The target was a ligand-binding SRPBCC domain protein from Cytophagales. Its site was a largely hydrophobic helical surface, basic at one end and flanked at the other by greasy loop and strand residues. The binder, a 74-residue minibinder, laid two helices along it.

Target sequence: MHLLLQTHVNQAPATVWAGFTRNLFNQLSPPFPPVDVVRFDGCLTGDIVHLRLNFLLFRQDWISLITDQQTTPNEIFFIDEGTKLPFFLTYWQHRHRLLTDPAGGTIIADDITFRTPFWLTDYLMYPLMWLQFAYRKPIYRRIFS

Starting binder: MDDDDKELKERFKRLMQKQFAGMKRVQAILKKYDEKGGDDDDEEVEEELAEIFRLQFESMQELVELLLEAKEKQ

Computed backbone of the complex, before any changes:
């Protein structure tokens, strides 16, 4: 399954990039499930991010490796790839893109590919994943206004 | 087993309907937010989305339980 959500913010790409911190990711956390940021090295190649998802009856770990980070004239991006995923995911790649908007500001793009154990559960999971990243839109605009 | 399978299929169907209805509500909220330019309503939209997440909470938990039940039957 593939998701792409885009949000325009007023701040320039370099300023937005400086704001991609542990504090930002705490603020972006979805209301469900509650998430603990166990480890956050940063957004550079080789960095590790460890999230703990707290379901009512159990916890699941989500560990990502930042596999690439590049800065080009029109884009700053980094890619996180799941190395240990919750049991309901078999694949996770998230390209975080900060694109220069020619009209001013930055387009923050969440470009995601994921898979679950079964094709039917991909379809069940899609609206939930979409909501997780749709929730970010007003937050991005508030923080990077 | 046939009765159990029918019940699981009905639970899946109800979850699918709930999930897509929630998504449709959020799409409508974000369309209106984008049309306004998003300048002064950011926190209000955050609250509306958070409320939809709270209403989806049972649906999310039930989906996770269904996936655990399916895994245990392997």
């Amino acid at each position: 399954m593939h998701l792409l959500l885009q949000t325009h913010v007023n701040q320039a790409p370099a300023t937005v990039w400086a704001g991609f911190t542990r504090n930002l990711f705490n603020q972006l956390s979805p209301p469900f499930p509650p998430v603990d940021v166990v480890r956050f090295d940063g957004c550079l190649t080789g960095d590790i991010v460890h999230l703990r998802l707290n379901f009512l009856l159990f916890r699941q770990d989500w560990i990502s490796l930042i596999t690439d980070q590049q800065t080009t004239p029109n884009e700053i991006f980094f890619i996180d790839e799941g190395t240990k995923l919750p049991f309901f995911l078999t694949y996770w790649q998230h390209r975080h893109r900060l694109l220069t908007d020619p009209a001013g500001g930055t387009i923050i793009a969440d470009d995601i590919t994921f898979r679950t154990p079964f094709w039917l559960t991909d379809y069940l999971m899609y609206p939930l994943m979409w909501l997780q990243f749709a929730y970010r839109k007003p937050i991005y605009r508030r923080i990077f206004s | 087993m046939d009765d159990d399978d029918k019940e699981l299929k009905e639970r899946f169907k109800r979850l699918m309907q709930k999930q897509f209805a929630g998504m449709k509500r959020v799409q409508a909220i974000l369309k209106k937010y984008d049309e306004k330019g998003g300048d002064d309503d950011d926190e209000e939209v955050e609250e509306e989305l958070a409320e939809i997440f709270r209403l989806q909470f049972e649906s999310m938990q039930e989906l996770v339980e269904l996936l655990l039940e399916a895994k245990e039957k392997q």

All structures and effects on binding described here were computed, and none was measured. Each mutant was built on and compared with the incumbent, the best design up to that point.

## Mutant 1

L49Q+A50V+F53L altered the binder's second helix. L49 had rested on target Y135 and P138, A50 had grazed Y135, and F53 had sat among target P31, L131, Q132 and Y135. The set was predicted to impair binding severely, and no reliable complex emerged. A polar glutamine and a smaller side chain at 53 may together have weakened this hydrophobic patch.

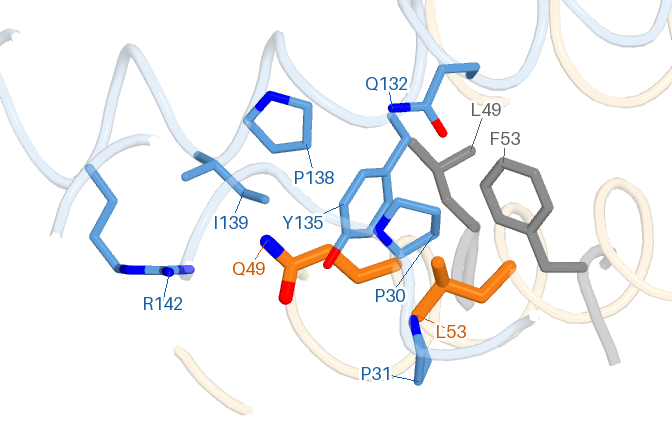
F53L and L49Q near target P31, Y135 and P138, with old side chains gray, new ones orange and target residues blue. Only one of the repeated predictions is pictured each time, with dashes for its possible hydrogen bonds; the description keeps to bonds found in a majority of the models.

## Mutant 2

V26I+L68E changed a valine lying against target W130 and L131, and a leucine against target F58 and F87. Predicted binding was badly impaired, with the binder's placement left uncertain. A carboxylate between phenylalanines is an obvious suspect, although the bulkier isoleucine could also have contributed.

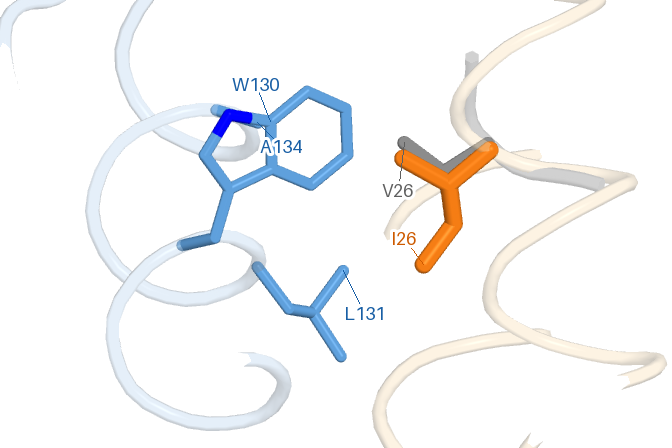
V26I beside target W130, L131 and A134.

## Mutant 3

F20V+F53T replaced two binder rings, one on target P127 and the other in the patch around target L131 and Y135. The pair was predicted to impair binding, and gave no trustworthy pose. Both replacements are short and β-branched, so they probably covered less surface and suited a helix less well.

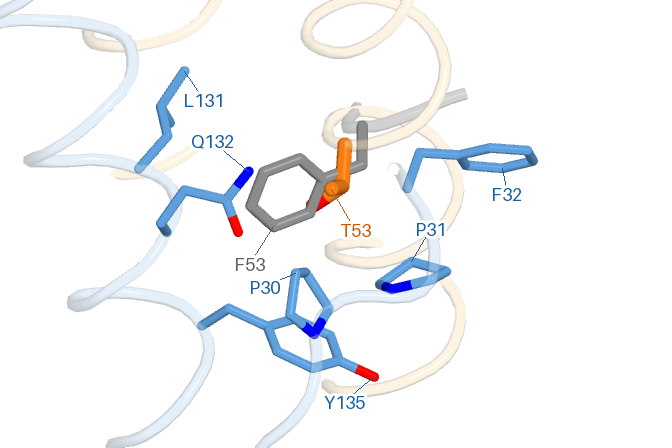
F53T among target P31, L131, Q132 and Y135.

## Mutant 4

V26L+K71E revisited the valine on target W130 and L131, and reversed the charge of a lysine that brushed target F87. A large impairment of binding was predicted, without a dependable docking. Position 26 may have had little spare room, but the charge reversal accompanied it and the old contacts do not settle the cause.

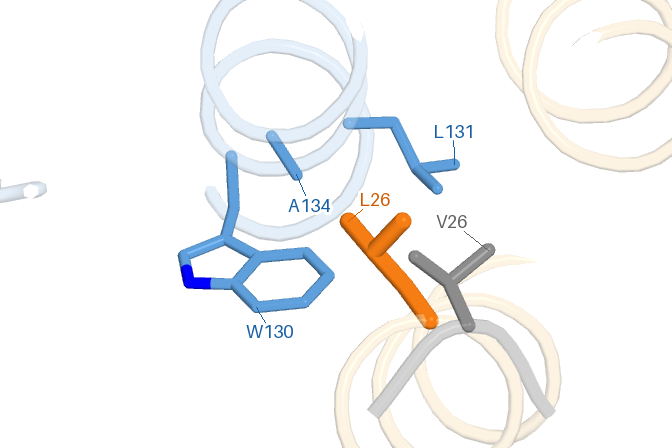
V26L, laid onto the incumbent's pose, beside target W130, L131 and A134.

## Mutant 5

In L30W+V45M+L49G, the outgoing residues had touched target A134, P138, and both Y135 and P138, respectively. The combination was predicted to impair binding greatly, and the complex became uncertain. Glycine removes the leucine's hydrophobic surface and loosens a helix, while the two larger side chains may have crowded the target.

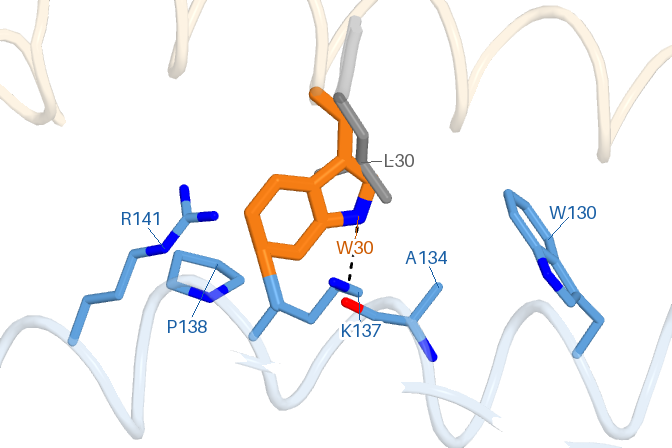
L30W near target W130, A134 and K137.

## Mutant 6

E43P+F53T changed a glutamate next to target R142 and the ring against target L131 and Y135. Binding was predicted to be heavily impaired, and no convincing arrangement was found. Proline could have disturbed the start of the second helix, adding to any packing lost with threonine.

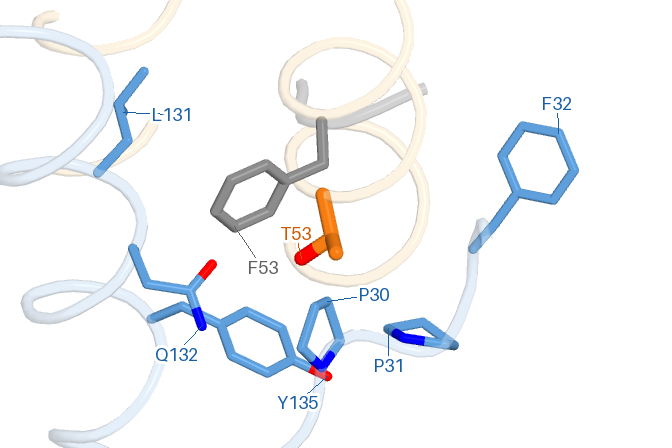
F53T with target P31, F32, L131 and Y135.

## Mutant 7

Q27V+D42W+Q61V replaced three polar residues. Q27 had lain on target W130, D42 against target R142, and Q61 had only skimmed target F32, F55 and L56. These edits were predicted to impair binding sharply, leaving the pose unresolved. Tryptophan may have been a poor exchange for an acid beside arginine, or valine a poor fit against W130.

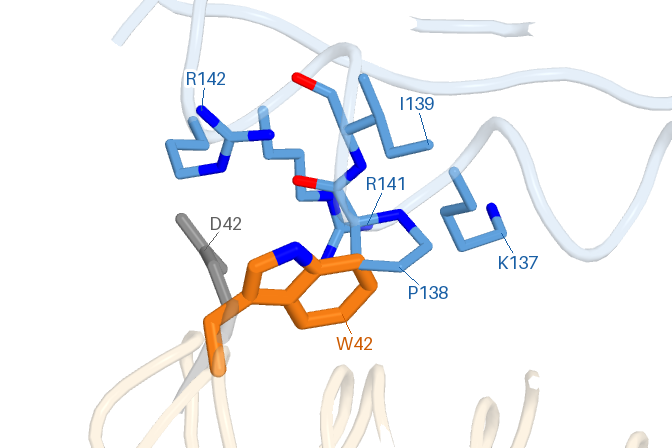
D42W, laid onto the incumbent's pose, near target R141 and R142.

## Mutant 8

Q19A+Y33W+D42Q touched both helices. Q19 had met target P127 and L128, Y33 had covered target K137, P138 and R141, and D42 had adjoined R142. The trio was predicted to improve binding and became the incumbent.

All three replacements kept their partners. Binder L15 reached target L124, binder L30 moved from target A134 to K137, and the backbone of binder G38 hydrogen-bonded to R141. The broader indole plausibly covered the proline and the long basic side chains better, while alanine suits a helix at close quarters, but no edit was tested alone.

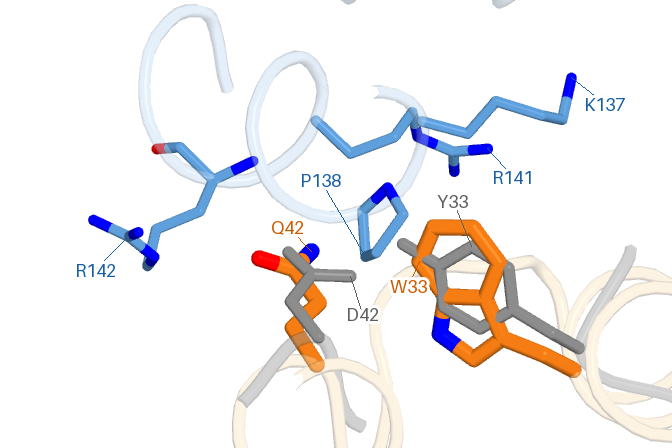
Y33W and D42Q against target K137, P138, R141 and R142.

## Mutant 9

M23D+F53L changed the methionine spanning target Y126, P127 and W130, and the ring contacting target P30, P31, L131, Q132 and Y135. Predicted binding was essentially unchanged, so the incumbent stayed.

D23 lost Y126 and L53 lost P31, while binder Q56 gained a hydrogen bond to the backbone of target P127. That bond and small shifts elsewhere may have offset the losses. Leucine at 53 was thus tolerable here, suggesting that its companions mattered in mutant 1.

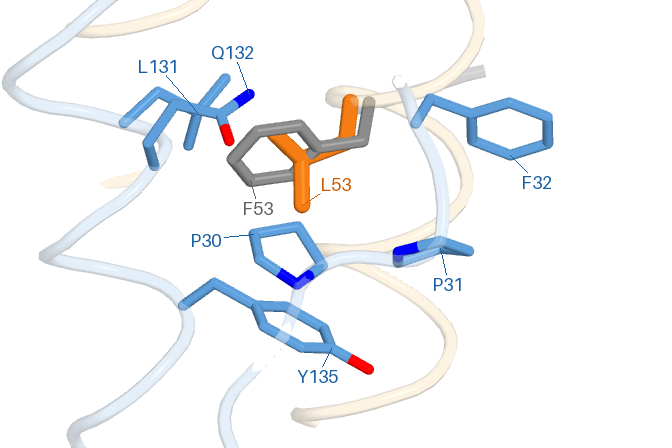
F53L among target P30, P31, L131 and Y135.

## Mutant 10

Q61V+K71L replaced a glutamine touching target L56 and a lysine with no persistent partner. The pair was predicted neither to improve nor to impair binding, and was not kept. V61 let go of the target while L71 found target F118, perhaps an even trade. This also made Q61V a less likely culprit in mutant 7.

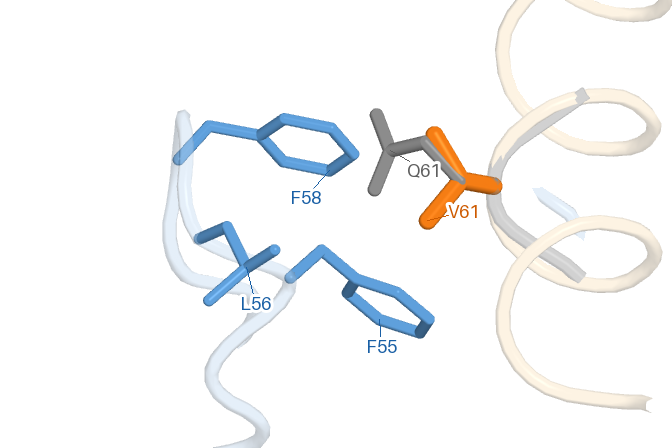
Q61V near target F55, L56 and F58.

## Mutant 11

F12I+F20I+F57L exchanged three rings for aliphatic side chains. F12 had lain across target L120, T121 and L124, F20 on target P127, and F57 on target F32 and L56. Together they were predicted to impair binding. Both isoleucines only just reached the target, and L57 retained F32 alone. Loss of reach from the first helix seems the likeliest explanation.

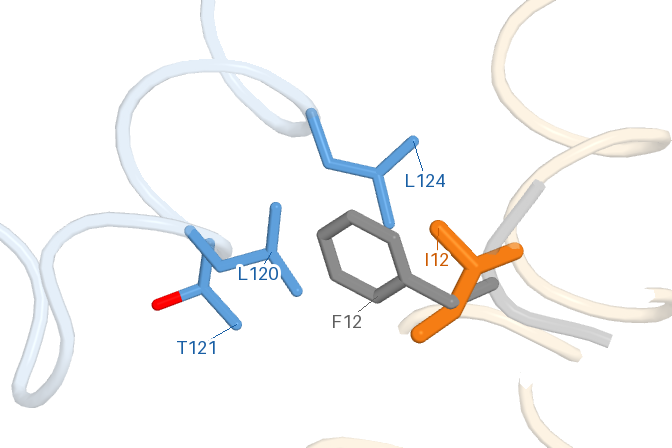
F12I facing target L120, T121 and L124.

## Mutant 12

L30K+L68T replaced leucines resting on target K137 and F87, respectively. The predicted effect was a severe impairment of binding, with no credible pose. Lysine would have brought like charges together, and threonine offers a phenylalanine less hydrophobic surface. Either could have been responsible.

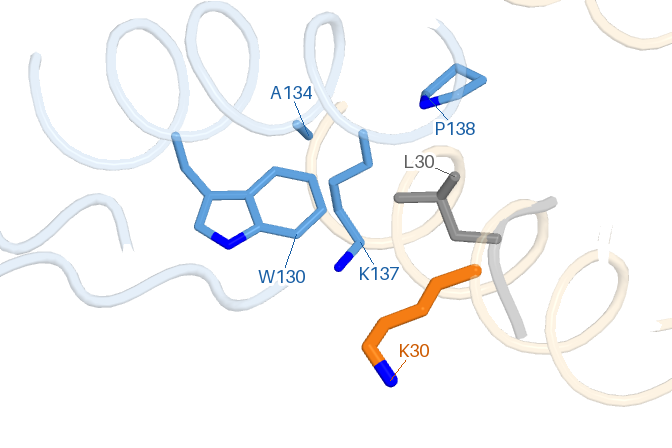
L30K, laid onto the incumbent's pose, near target A134 and K137.

## Mutant 13

L63Y+V64M enlarged two neighbours. L63 had touched target L124, M125 and L128, and V64 the cluster of target F55, F58, F87 and F88. Binding was predicted to stay about the same, and the incumbent stood. Y63 exchanged L128 for target T121, and M64 kept the same rings. The region apparently accommodated extra bulk without rewarding it.

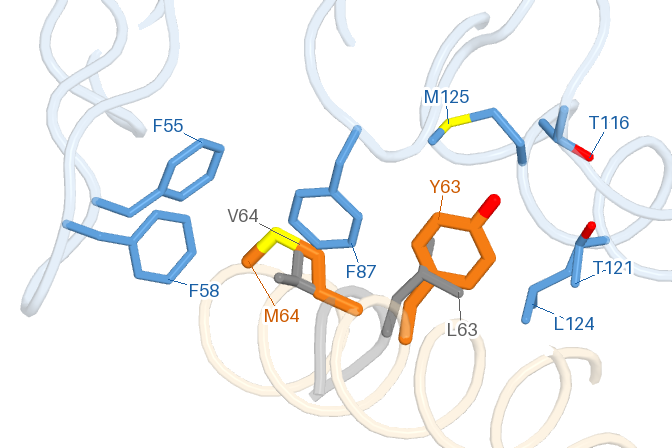
V64M and L63Y near target F55, F58, F87, L124 and M125.

## Mutant 14

L15V+Q42E+F53Y altered residues contacting target L124, R142 and the patch around Y135, respectively. No appreciable change in binding was predicted, and the edits were dropped. V15 fell out of contact, E42 added target R141, and Y53 lost Q132 but hydrogen-bonded to the backbone of target L131 and Y135. The new polar contacts may merely have repaid the lost packing and the cost of burying a hydroxyl.

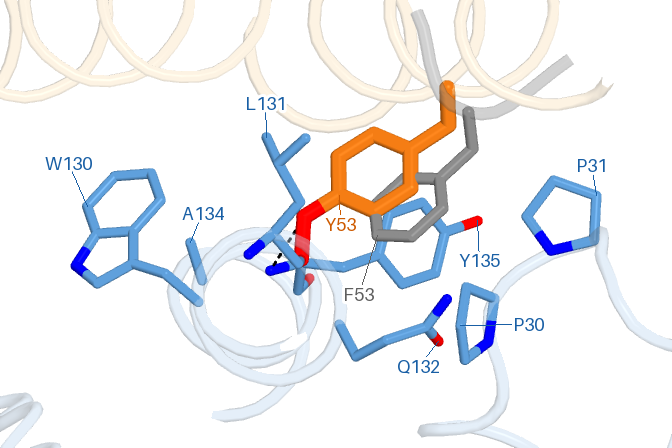
F53Y among target P30, P31, L131 and Y135.

## Mutant 15

F12Y+A19Y put tyrosines in place of the ring on target L120, T121 and L124 and the alanine on target P127 and L128. This was predicted to impair binding drastically, and the binder had no well-defined position. Position 19 had accommodated glutamine and alanine, but a rigid ring may have been too large. The added hydroxyl at 12 could also have been costly.

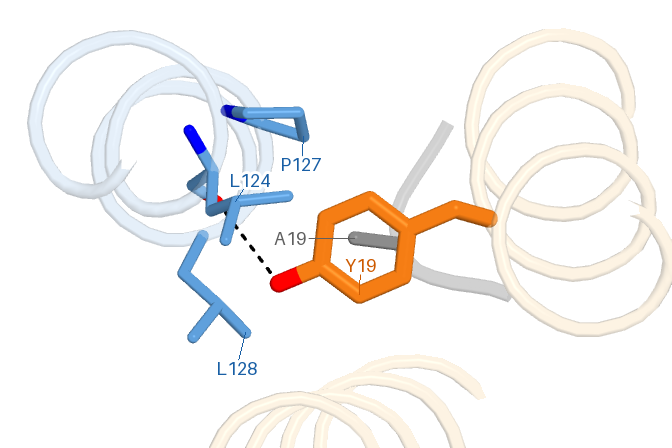
A19Y facing target L124, P127 and L128.

## Mutant 16

F57I+A70I changed the ring on target F32 and L56, and an alanine at the very edge of target F118. The pair was predicted to improve binding and was carried forward. I57 held only F32, while I70 now made proper contact with F118. Since position 57 gave up a partner, just as with leucine, the added hydrophobic contact at 70 is the more appealing explanation, though it was not isolated.

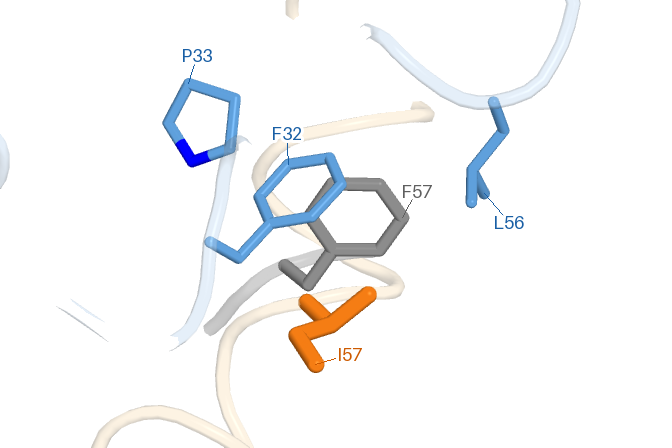
F57I beside target F32, P33 and L56.

## Mutant 17

K18Q+F20Y changed a lysine with no lasting target contact and the ring on target P127. Predicted binding improved, making this the incumbent. Q18 remained out of contact, and binder L15 lost target L124. Y20 stayed on P127 and added a hydrogen bond to the backbone of target Y123. A ring with a satisfied hydroxyl probably suited this spot, although removing the lysine's charge may have helped too.

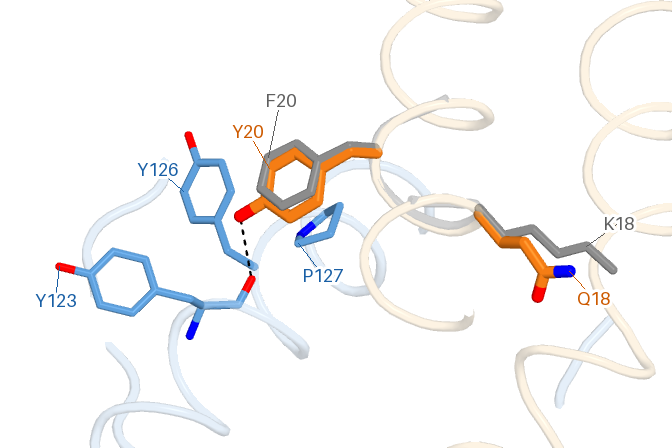
F20Y and K18Q with target Y123, Y126 and P127.

## Mutant 18

L63V+V64A trimmed the leucine on target L124 and L128 and the valine on target F55, F58 and F87. The edits were predicted to improve binding and were adopted. V63 kept both partners, A64 touched only F55, and binder E43 came against target R142. The contacts do not readily explain the gain. Smaller side chains may have let the helix settle better, although larger ones had been tolerated.

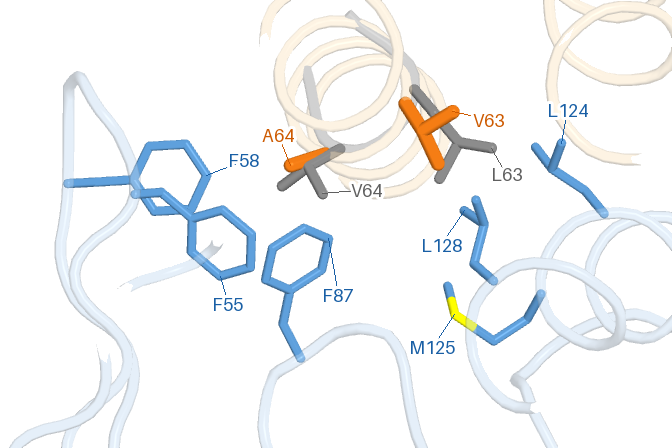
V64A and L63V near target F55, F58, F87, L124 and L128.

## Mutant 19

M23S+G38V replaced the methionine on target Y126, P127 and W130, and the loop glycine whose backbone bonded to target R141. A large impairment of binding was predicted, and the pose could not be trusted. Because aspartate had been tolerated at 23 in another pairing, suspicion fell on valine restricting the loop, but serine's lost packing could not be excluded.

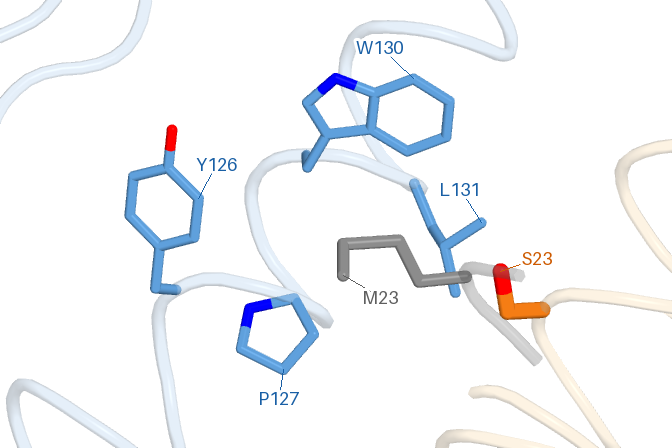
M23S beside target Y126, P127 and W130.

## What the target wants

The best design was mutant 18, which carried K18Q+Q19A+F20Y+Y33W+D42Q+F57I+L63V+V64A+A70I. It had a confidently modelled interface and was predicted to bind far better than the start.

Final binder: MDDDDKELKERFKRLMQQAYAGMKRVQAILKKWDEKGGDDDQEEVEEELAEIFRLQIESMQEVAELLLEIKEKQ

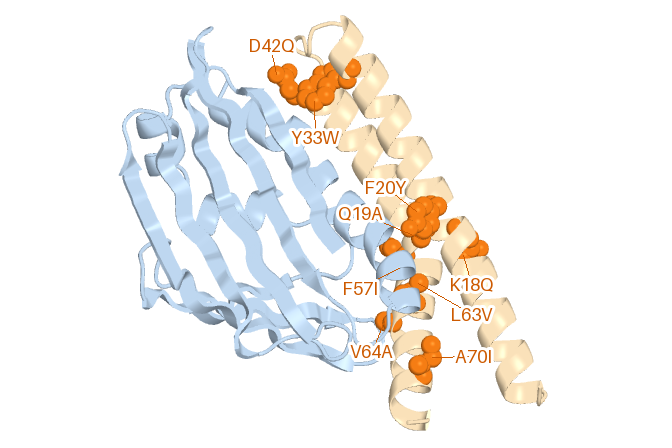
The final complex, with the target pale blue, the binder pale orange and side chains that differ from the start as orange spheres.

Along the binder's first helix, the predictions favored hydrophobic coverage of the target's helical surface: F12 and M16 at target L124, a small residue at 19, tyrosine at 20 for target P127 and the Y123 backbone, and M23, V26 and Q27 around target W130. At the basic end they favored binder L30 and W33 against target K137, glycine at 38 by target R141, polar residues at 42 and 43, and a salt bridge from binder E46 to target R142.

Along the second helix, they favored binder L49 and a sizeable residue at 53 (phenylalanine, tyrosine or leucine) against target Y135. Beyond these came binder I57 and M60 at target F32, compact residues at 63 and 64, leucines at 67 and 68 against target F87, and isoleucine at 70 against target F118.

The predictions disfavored mutants with polar replacements at binder 49 or 68, threonine at 53, short aliphatics at 20, extra bulk at 26, tyrosine at 19, tryptophan or lysine at 30, proline at 43 or valine at 38. Every edit came with companions, so these preferences remain inferences from combinations.